The target is a RES family NAD+ phosphorylase from Gammaproteobacteria.

Target sequence: MNTITEQFPPLDLNYLTYEIKNFTSLSLVEKHSFILELVTKHPLLGLDFSGGSTFRRVRKIGEGDYPSSIQDLLWRIGSVPSVGRANPEGFPVLYVSDRPETAFSETHVNDDFILLTELRIRDGARCRIAPIGEMLQIQRTGRGFLSGKASSVINDMLNSCDLEQVKALLISDSFLFECLVKDDDKYLLSSFVAKAIFEKDRNISAVAFPSVRQYGAINFAIRTDDFWNSWGIVGARRMRARHLACGFYTTSHTEHVVEIAQGDELVWEKGNIEDNVARVFEPPWHRGL

Starting minibinder sequence: SVKDRSNVKIRFIIKRSREEKERIKERLRRYLRSIRRDRGRRMITRIDIYEGFIVLEIESPNLKREDVEDIVAFLRGEGGEVEVEM

In silico complex, binder last:
């Protein structure tokens, strides 16, 4: 009977902690090499998702800005993220959130016009999602942010491991999570972690990790090659969004996409084909099906 | 389940002039607008006209099976055959 740390031996604890403590002094090449080494060793959890859950992406726009095509709802037409920000090799990662408020917070919305794009996994498609920081959260609380009922199995597995090895595993999980949430001028770390995971297991469609801006919220880094085979846009709205307090927002001036016309042009309508406002407390995002 | 679907493709097979198909398209757009308004449905639609058919594609976070059935019934009332793809 092999434990998870016997099947997937983590990095030596002394080496791991030394590299983490000296991480900021490493060159970019050295940082990437260490991240790749960590990901290579890390036992990736994989949870299968199908339709039902909605994922949200927000970007700031001008008051008179009306995205003109379906690609503009996610990124600019014909553009690849700049080499120095998110994807130095031209492999874009699409960041989305579990709820609109999470996406507002992650985009630093204060009082802005924004585009809110809603995504779902296509009917009949399945996406495997790898949660990072999940093992640490299970160890700390008994319940993962994504694993649902599988949390108890994972907890028992962790408790059966050699203590030094499980420490190395949990430190690795925590450090990869820290890299994913870091939003300084080195956005390259987050995208490198996601890219390394996508290269390690090509069946993984997205990396999930906790939000540090909204309690209990989840962010996702979505693999974008073959995006349209697995994902679809189910809604798009432009609106003014204003932060009230404590991660709560109010919105106004809502317009929404109703049609894709000939030539892939978007047709916008004013007013509120709203989700029923009696559902203002949107059902919890479904976890761990 | 059909009620949880995020995307629907409907093929309306009909042998009519281009002008007639354009009028059917306009009636369909008005009907879809009523579904959005009266049922609170958020839908992004595409309606394409071809020689022998009209294709309606719908992306929606809250489209229900009943809505699809009613759209099919609407199209059948316009006098053609309807195929639904999921």
């Amino acid at each position: 009977m092999n434990t998870i740390t016997e099947q997937f031996p983590p990095l030596d604890l002394n080496y791991l902690t030394y590299e983490i403590k000296n991480f900021t002094s490493l060159s970019l090449v050295e940082k990437h090499s260490f991240i790749l080494e960590l990901v290579t060793k890390h036992p990736l959890l994989g949870l299968d998702f199908s339709g039902g859950s909605t994922f949200r992406r927000v970007r700031k726009i001008g008051e008179g800005d009306y995205p003109s095509s379906i690609q503009d709802l996610l990124w600019r037409i014909g553009s690849v993220p700049s080499v120095g920000r998110a994807n130095p090799e031209g492999f874009p990662v699409l960041y989305v959130s579990d709820r609109p408020e999470t996406a507002f917070s992650e985009t630093h919305v204060n009082d802005d016009f924004i585009l809110l794009t809603e995504l779902r996994i296509r009917d009949g498609a399945r996406c495997r999602i790898a949660p990072i920081g999940e093992m640490l959260q299970i160890q700390r609380t008994g319940r993962g942010f994504l694993s649902g009922k599988a949390s108890s199995v994972i907890n028992d597995m962790l408790n059966s491991c050699d203590l030094e090895q499980v420490k190395a595993l949990l430190i690795s999980d925590s450090f990869l999570f820290e890299c994913l949430v870091k939003d300084d001028d080195k956005y390259l770390l987050s995208s490198f972690v996601a890219k390394a995971i996508f290269e390690k297991d090509r069946n993984i469609s997205a990396v999930a990790f906790p939000s540090v801006r909204q309690y209990g919220a989840i962010n996702f880094a979505i693999r974008t090659d073959d995006f349209w085979n697995s994902w679809g846009i189910v809604g798009a709205r432009r609106m003014r969004a204003r932060h009230l307090a404590c991660g709560f927002y109010t919105t106004s001036h809502t317009e929404h996409v109703v049609e894709i016309a000939q030539g892939d042009e978007l047709v916008w309508e004013k007013g509120n084909i709203e989700d029923n406002v009696a559902r203002v407390f949107e059902p919890p995002w479904h976890r761990g099906l | 389940s059909v009620k949880d679907r995020s995307n629907v493709k409907i093929r309306f097979i009909i042998k009519r002039s281009r002008e007639e198909k354009e009028r059917i398209k306009e009636r369909l757009r008005r009907y879809l607008r009523s579904i959005r308004r009266d049922r609170g449905r958020r839908m992004i639609t595409r309606i394409d006209i071809y020689e022998g058919f009209i294709v309606l594609e719908i992306e929606s976070p809250n489209l229900k099976r009943e809505d699809v059935e009613d759209i099919v019934a609407f199209l059948r009332g316009e006098g053609g055959e309807v195929e639904v793809e999921m």

Every structure and every effect on binding described here is a computed prediction, not a measurement.

The first variant, R33L, is predicted to diminish binding sharply. In the starting design, R33 on the binder's first helix forms a salt bridge with target E269. Leucine is shorter and uncharged, so it cannot make that pairing. The variant has no reliable placement on the target, which leaves the lost bridge as a plausible but unconfirmed cause. The starting design remains the baseline.

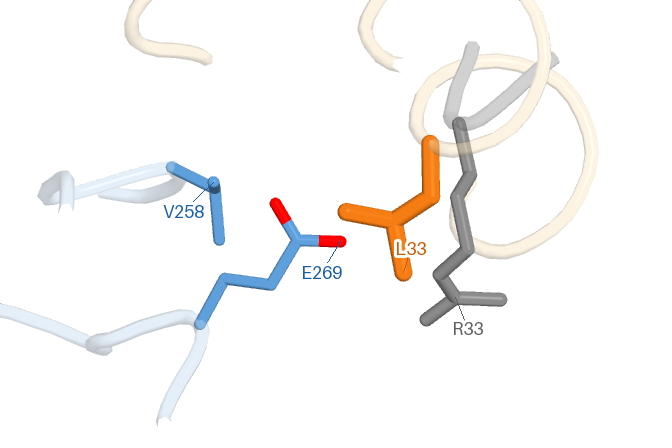
Binder edit R33L near target V258 and E269, with the old side chain in gray, the new one in orange and target residues in blue. These views use one predicted model apiece and draw its polar contacts as dashes; a bond that most other predictions lack is treated as absent in the text.

R41Q+I44K gives a large predicted loss and is dropped. Binder R41 is a loop residue with no consistent target partner, whereas I44, on the second strand, rests against target G235, V257 and I260. The model cannot settle on a bound arrangement for this variant. Putting a charged lysine into a nonpolar patch is the likelier problem, although the two edits are not tested separately.

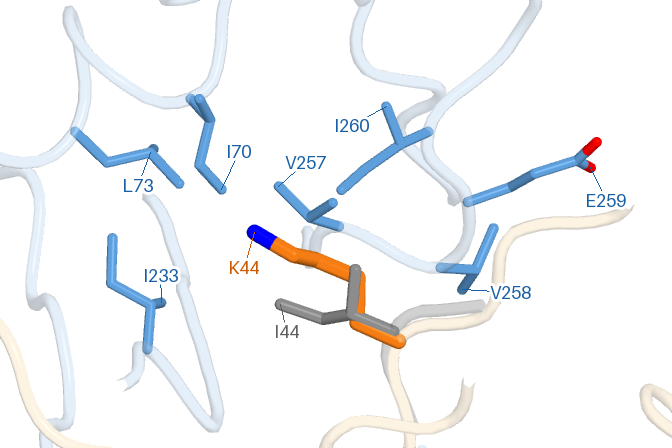
Binder edit I44K, overlaid on the earlier design's pose, among target I70, L73, I233 and V257 through I260.

With R41V+S60N, the modelled interface deteriorates, so the baseline stands. Binder position 41 has no lasting contact as either arginine or valine. Binder S60, also in a loop, grazes target V234, and asparagine loses that touch. Elsewhere, binder I44 gains contact with target E259, while binder E59 loses its salt bridge to target R122. Neither edited residue does much directly, so the contacts offer no clear explanation.

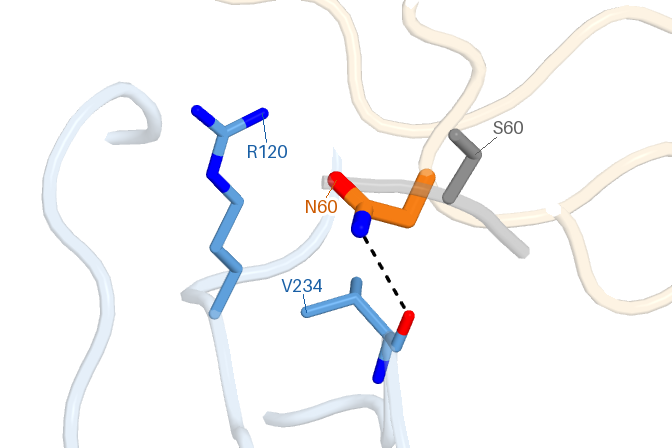
Binder edit S60N beside target R120 and V234.

R36F is far inferior by the score and is discarded. From the first helix, binder R36 lies against target V258 and hydrogen bonds to its backbone. Phenylalanine offers bulk, but its ring cannot donate that bond. No dependable complex emerges, and a reasonable inference is that this spot suits a flexible side chain with a polar tip.

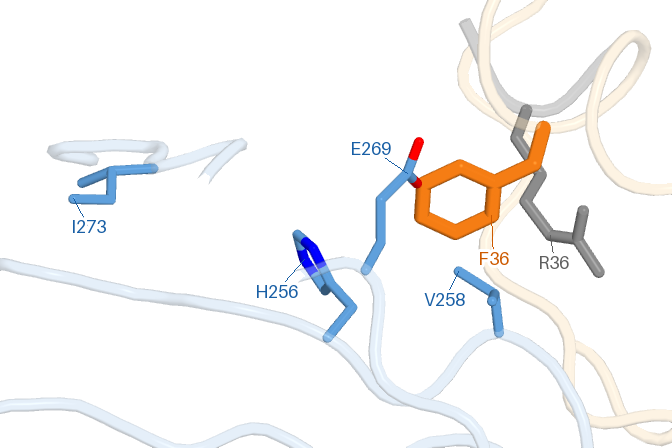
Binder edit R36F with target H256, V258, E269 and I273.

R29K is predicted to be deleterious and is not kept. Binder R29, also on the first helix, makes a salt bridge with target E259. Lysine preserves the charge, yet the variant cannot be positioned with confidence. Arginine's longer reach and its broad, hydrogen-bonding guanidinium group may matter here beyond charge alone.

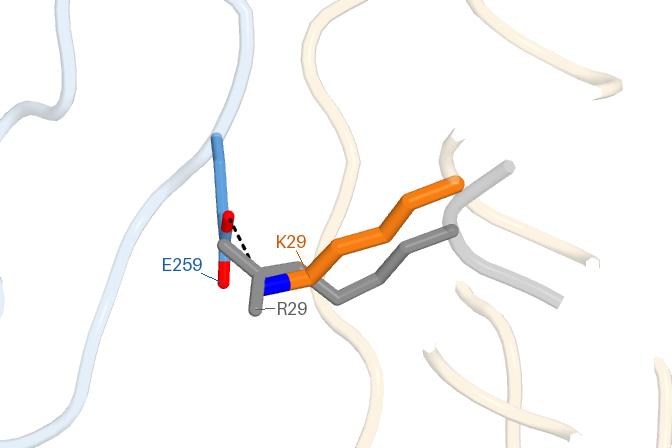
Binder edit R29K next to target E259.

R33K+T45S is predicted to boost binding and becomes the new baseline. Binder K33 only brushes target E269, but binder R36 now forms a salt bridge with that glutamate, giving up its hydrogen bond to the backbone of target V258. On the second strand, binder S45 does what threonine did: it pairs backbone to backbone with target V258 and I260 and keeps the additional hydrogen bond to the V258 backbone. Threonine's methyl group therefore looks dispensable.

Packing also extends, with binder I44 reaching target E259 and binder E59 reaching target I233. The pair of edits may let the binder settle more closely, but neither can take the credit alone.

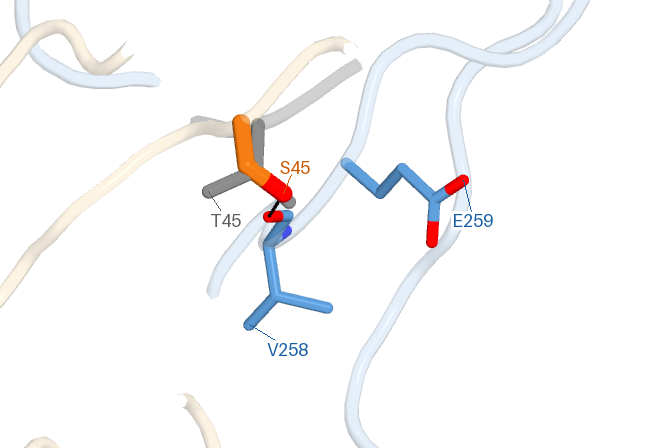
Binder edit T45S alongside target V258 and E259.

I44V brings a steep predicted loss, and isoleucine stays. In the baseline, binder I44 nestles against target G235, V257, E259 and I260. Valine is also hydrophobic and branched, and is just one carbon smaller, yet the variant yields no trustworthy binding geometry. This suggests that the patch needs to be filled, and that nonpolar character is not enough.

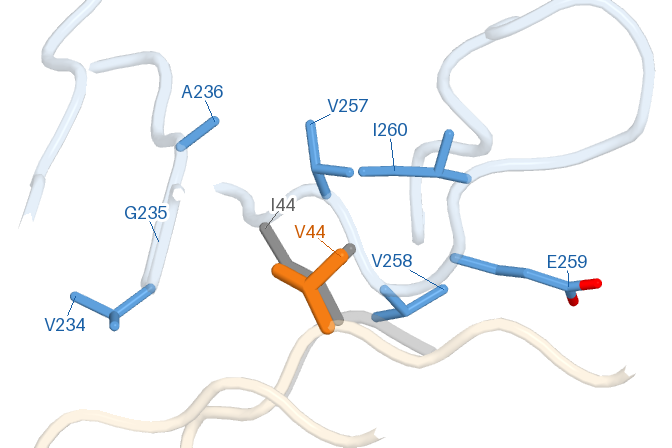
Binder edit I44V amid target V234 through A236 and V257 through I260.

With N7F, the modelled interface improves greatly, and the edit joins the baseline. Binder N7, on the first strand, touches target D123 and hydrogen bonds to its backbone. Phenylalanine makes a hydrogen bond to D123 through its own backbone while spreading its ring across target R120, R122, G232 and V234. Arginines have long aliphatic stems and flat charged tips, both good partners for an aromatic ring, so the added packing probably explains the gain.

Next door, binder S6 picks up a hydrogen bond to target R120. Binder E59 loses its salt bridge with target R122 and its packing against target I233 and V234, apparently an affordable trade.

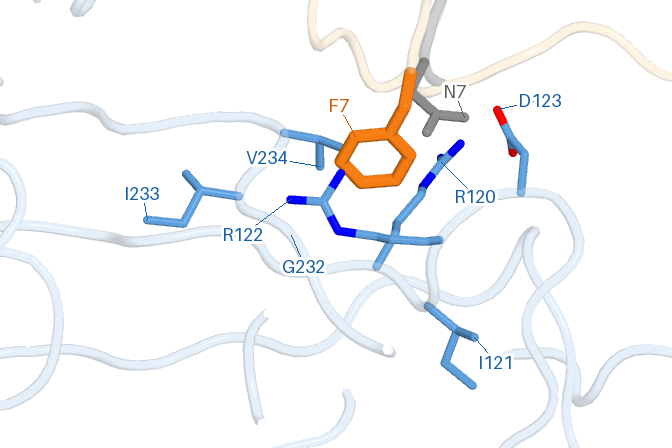
Binder edit N7F with target R120 through D123 and G232 through V234.

S60V+P61I is predicted to be strongly deleterious, and neither edit is retained. In this binder loop, S60 lightly touches target R120 and V234, while valine skims only V234. Binder P61 sits against target V234 and hydrogen bonds through its backbone to target R120. Isoleucine contacts both but loses the bond, and the salt bridge from binder E59 to target R122 returns. The missing hydrogen bond or an altered loop shape could be responsible, since proline restricts the backbone in a way isoleucine does not.

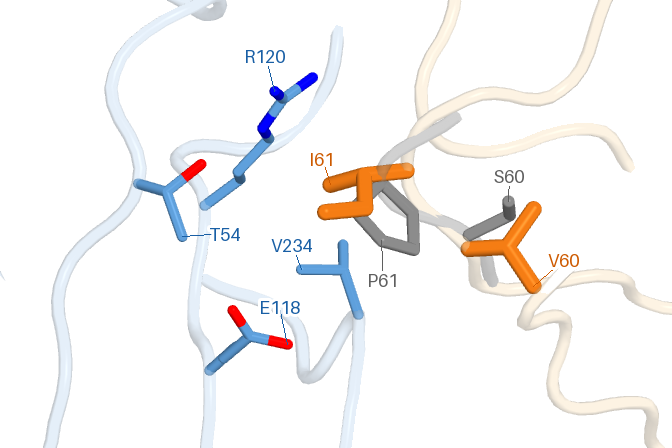
Binder edits S60V+P61I near target T54, E118, R120 and V234.

R46Y is inferior by the score, leaving the baseline unchanged. Binder R46, on the second strand, leans on target I260 and forms a salt bridge with target D264. Tyrosine preserves the I260 contact but has no positive charge to offer the aspartate. The simplest reading is that the position benefits from both packing and charge pairing, which arginine supplies together.

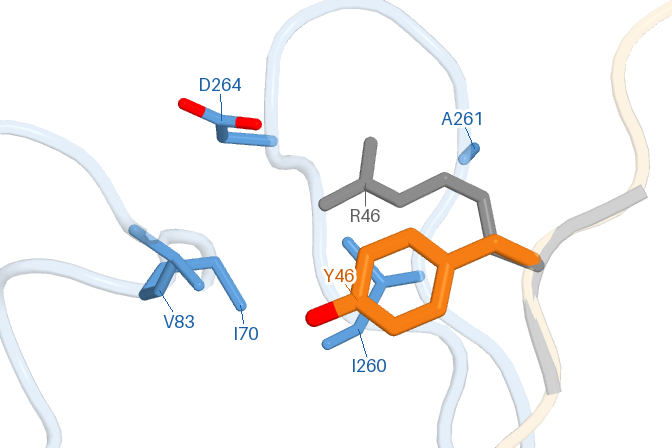
Binder edit R46Y with target I70, V83, I260, A261 and D264.

A large predicted loss follows from R5Y+F7N, which is set aside. Binder loop position 5 makes only glancing contact with target D123 as either residue. Restoring asparagine at binder position 7 leaves hydrogen bonding to D123 but removes the packing on target R120, R122, G232 and V234. Binder E59 regains its bridge to target R122 without rescuing the result. An effect of R5Y cannot be excluded, but the earlier single edit N7F points to the lost ring as the main cause.

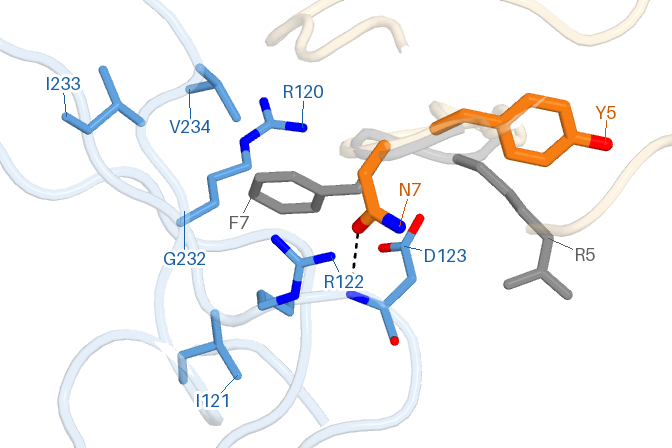
Binder edits R5Y+F7N beside target R120 through D123 and G232 through V234.

P61M is predicted to diminish binding, so proline remains. Methionine keeps the binder's backbone hydrogen bond to target R120 and its contact with target V234, and adds packing against target T54, E118 and R120. These contacts do not account for the decline. Both variants that replace this proline fare worse, which would fit a role in holding the loop's shape.

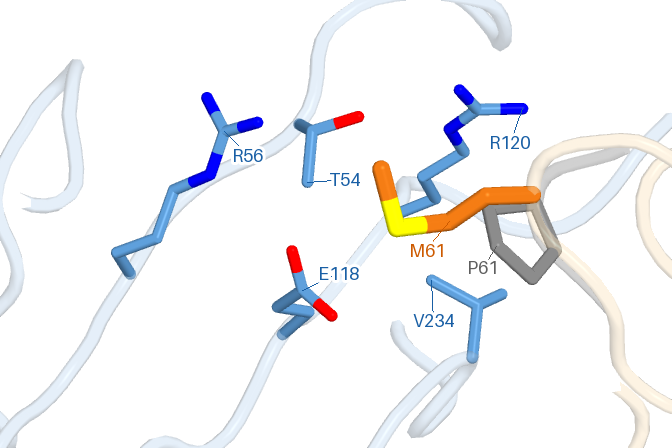
Binder edit P61M among target T54, R56, E118, R120 and V234.

Under S6D+F7Y, the modelled interface deteriorates markedly, and the baseline holds. At binder loop position 6, aspartate turns serine's hydrogen bond with target R120 into a salt bridge and touches target V234. It keeps the backbone bond to target D123, but brings a negative charge close to that acidic residue. Binder Y7 loses phenylalanine's packing and backbone bond, retaining only a faint touch on target D123, and binder E59 again pairs with target R122. Charge repulsion, a poorly accommodated tyrosine hydroxyl, or both could be displacing the ring.

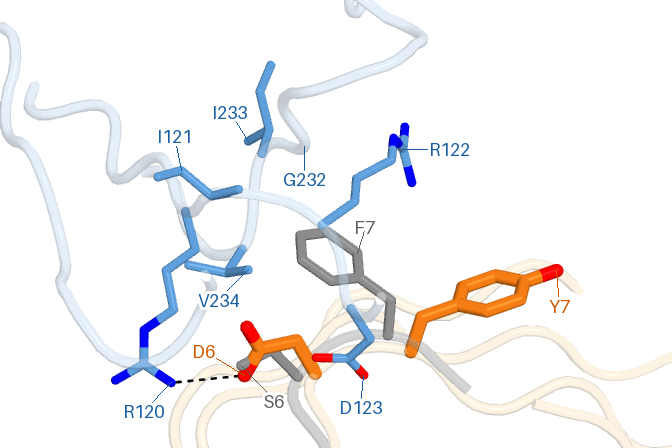
Binder edits S6D+F7Y with target R120 through D123 and G232 through V234.

E59D produces a predicted gain and is carried forward. On the binder's third strand, glutamate and aspartate alike make only marginal contact with target I233 and V234, so the contacts leave the improvement unexplained. One possibility is that, with no salt bridge to target R122 in the baseline, a shorter acidic side chain is easier to accommodate.

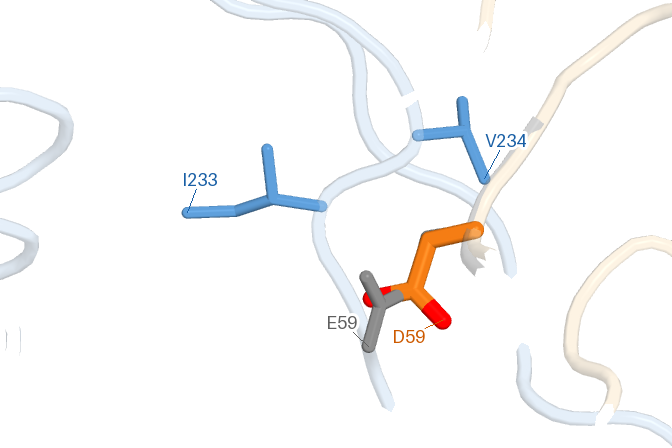
Binder edit E59D near target I233 and V234.

The best design overall is N7F+R33K+T45S+E59D. It is far superior to the starting design by the score, and its interface is modelled with confidence.

Final minibinder sequence: SVKDRSFVKIRFIIKRSREEKERIKERLRRYLKSIRRDRGRRMISRIDIYEGFIVLEIDSPNLKREDVEDIVAFLRGEGGEVEVEM

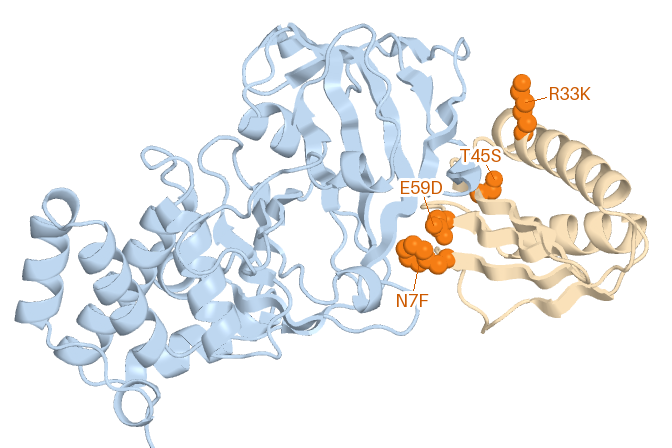
The whole final complex, with the target in pale blue, the binder in pale orange and the side chains that differ from the start as orange spheres.

For this target, the predictions favor a binder that combines close nonpolar packing with strand pairing. Phenylalanine at binder position 7 covers the surface formed by target R120, R122, G232 and V234, with binder S6 hydrogen bonding beside it. Isoleucine at binder position 44 fills the patch around target G235, V257 and I260. Binder position 45 pairs with the backbone of target V258 and I260, and serine is sufficient there. Proline is preferred at binder position 61, against target R120 and V234.

Around those contacts, the predictions favor positive side chains facing the target's acidic residues. In the final model, binder R29 pairs with target E259, binder K33 and R36 both with target E269, and binder R46 with target D264. Binder R42 pairs with target E118, though no variant tests it. Aspartate is preferred over glutamate at binder position 59, whose salt bridge to target R122 appears expendable.

On the binder, the modelled results argue against swapping R33, R36 or R46 for the uncharged residues tried, shortening R29 to lysine, shrinking I44 or replacing P61. Lysine at position 44 and the combination S6D+F7Y also look unfavorable, though that evidence comes from paired edits. Conservative substitutions deserve as much checking as drastic ones, and extra contacts do not by themselves bring a predicted gain.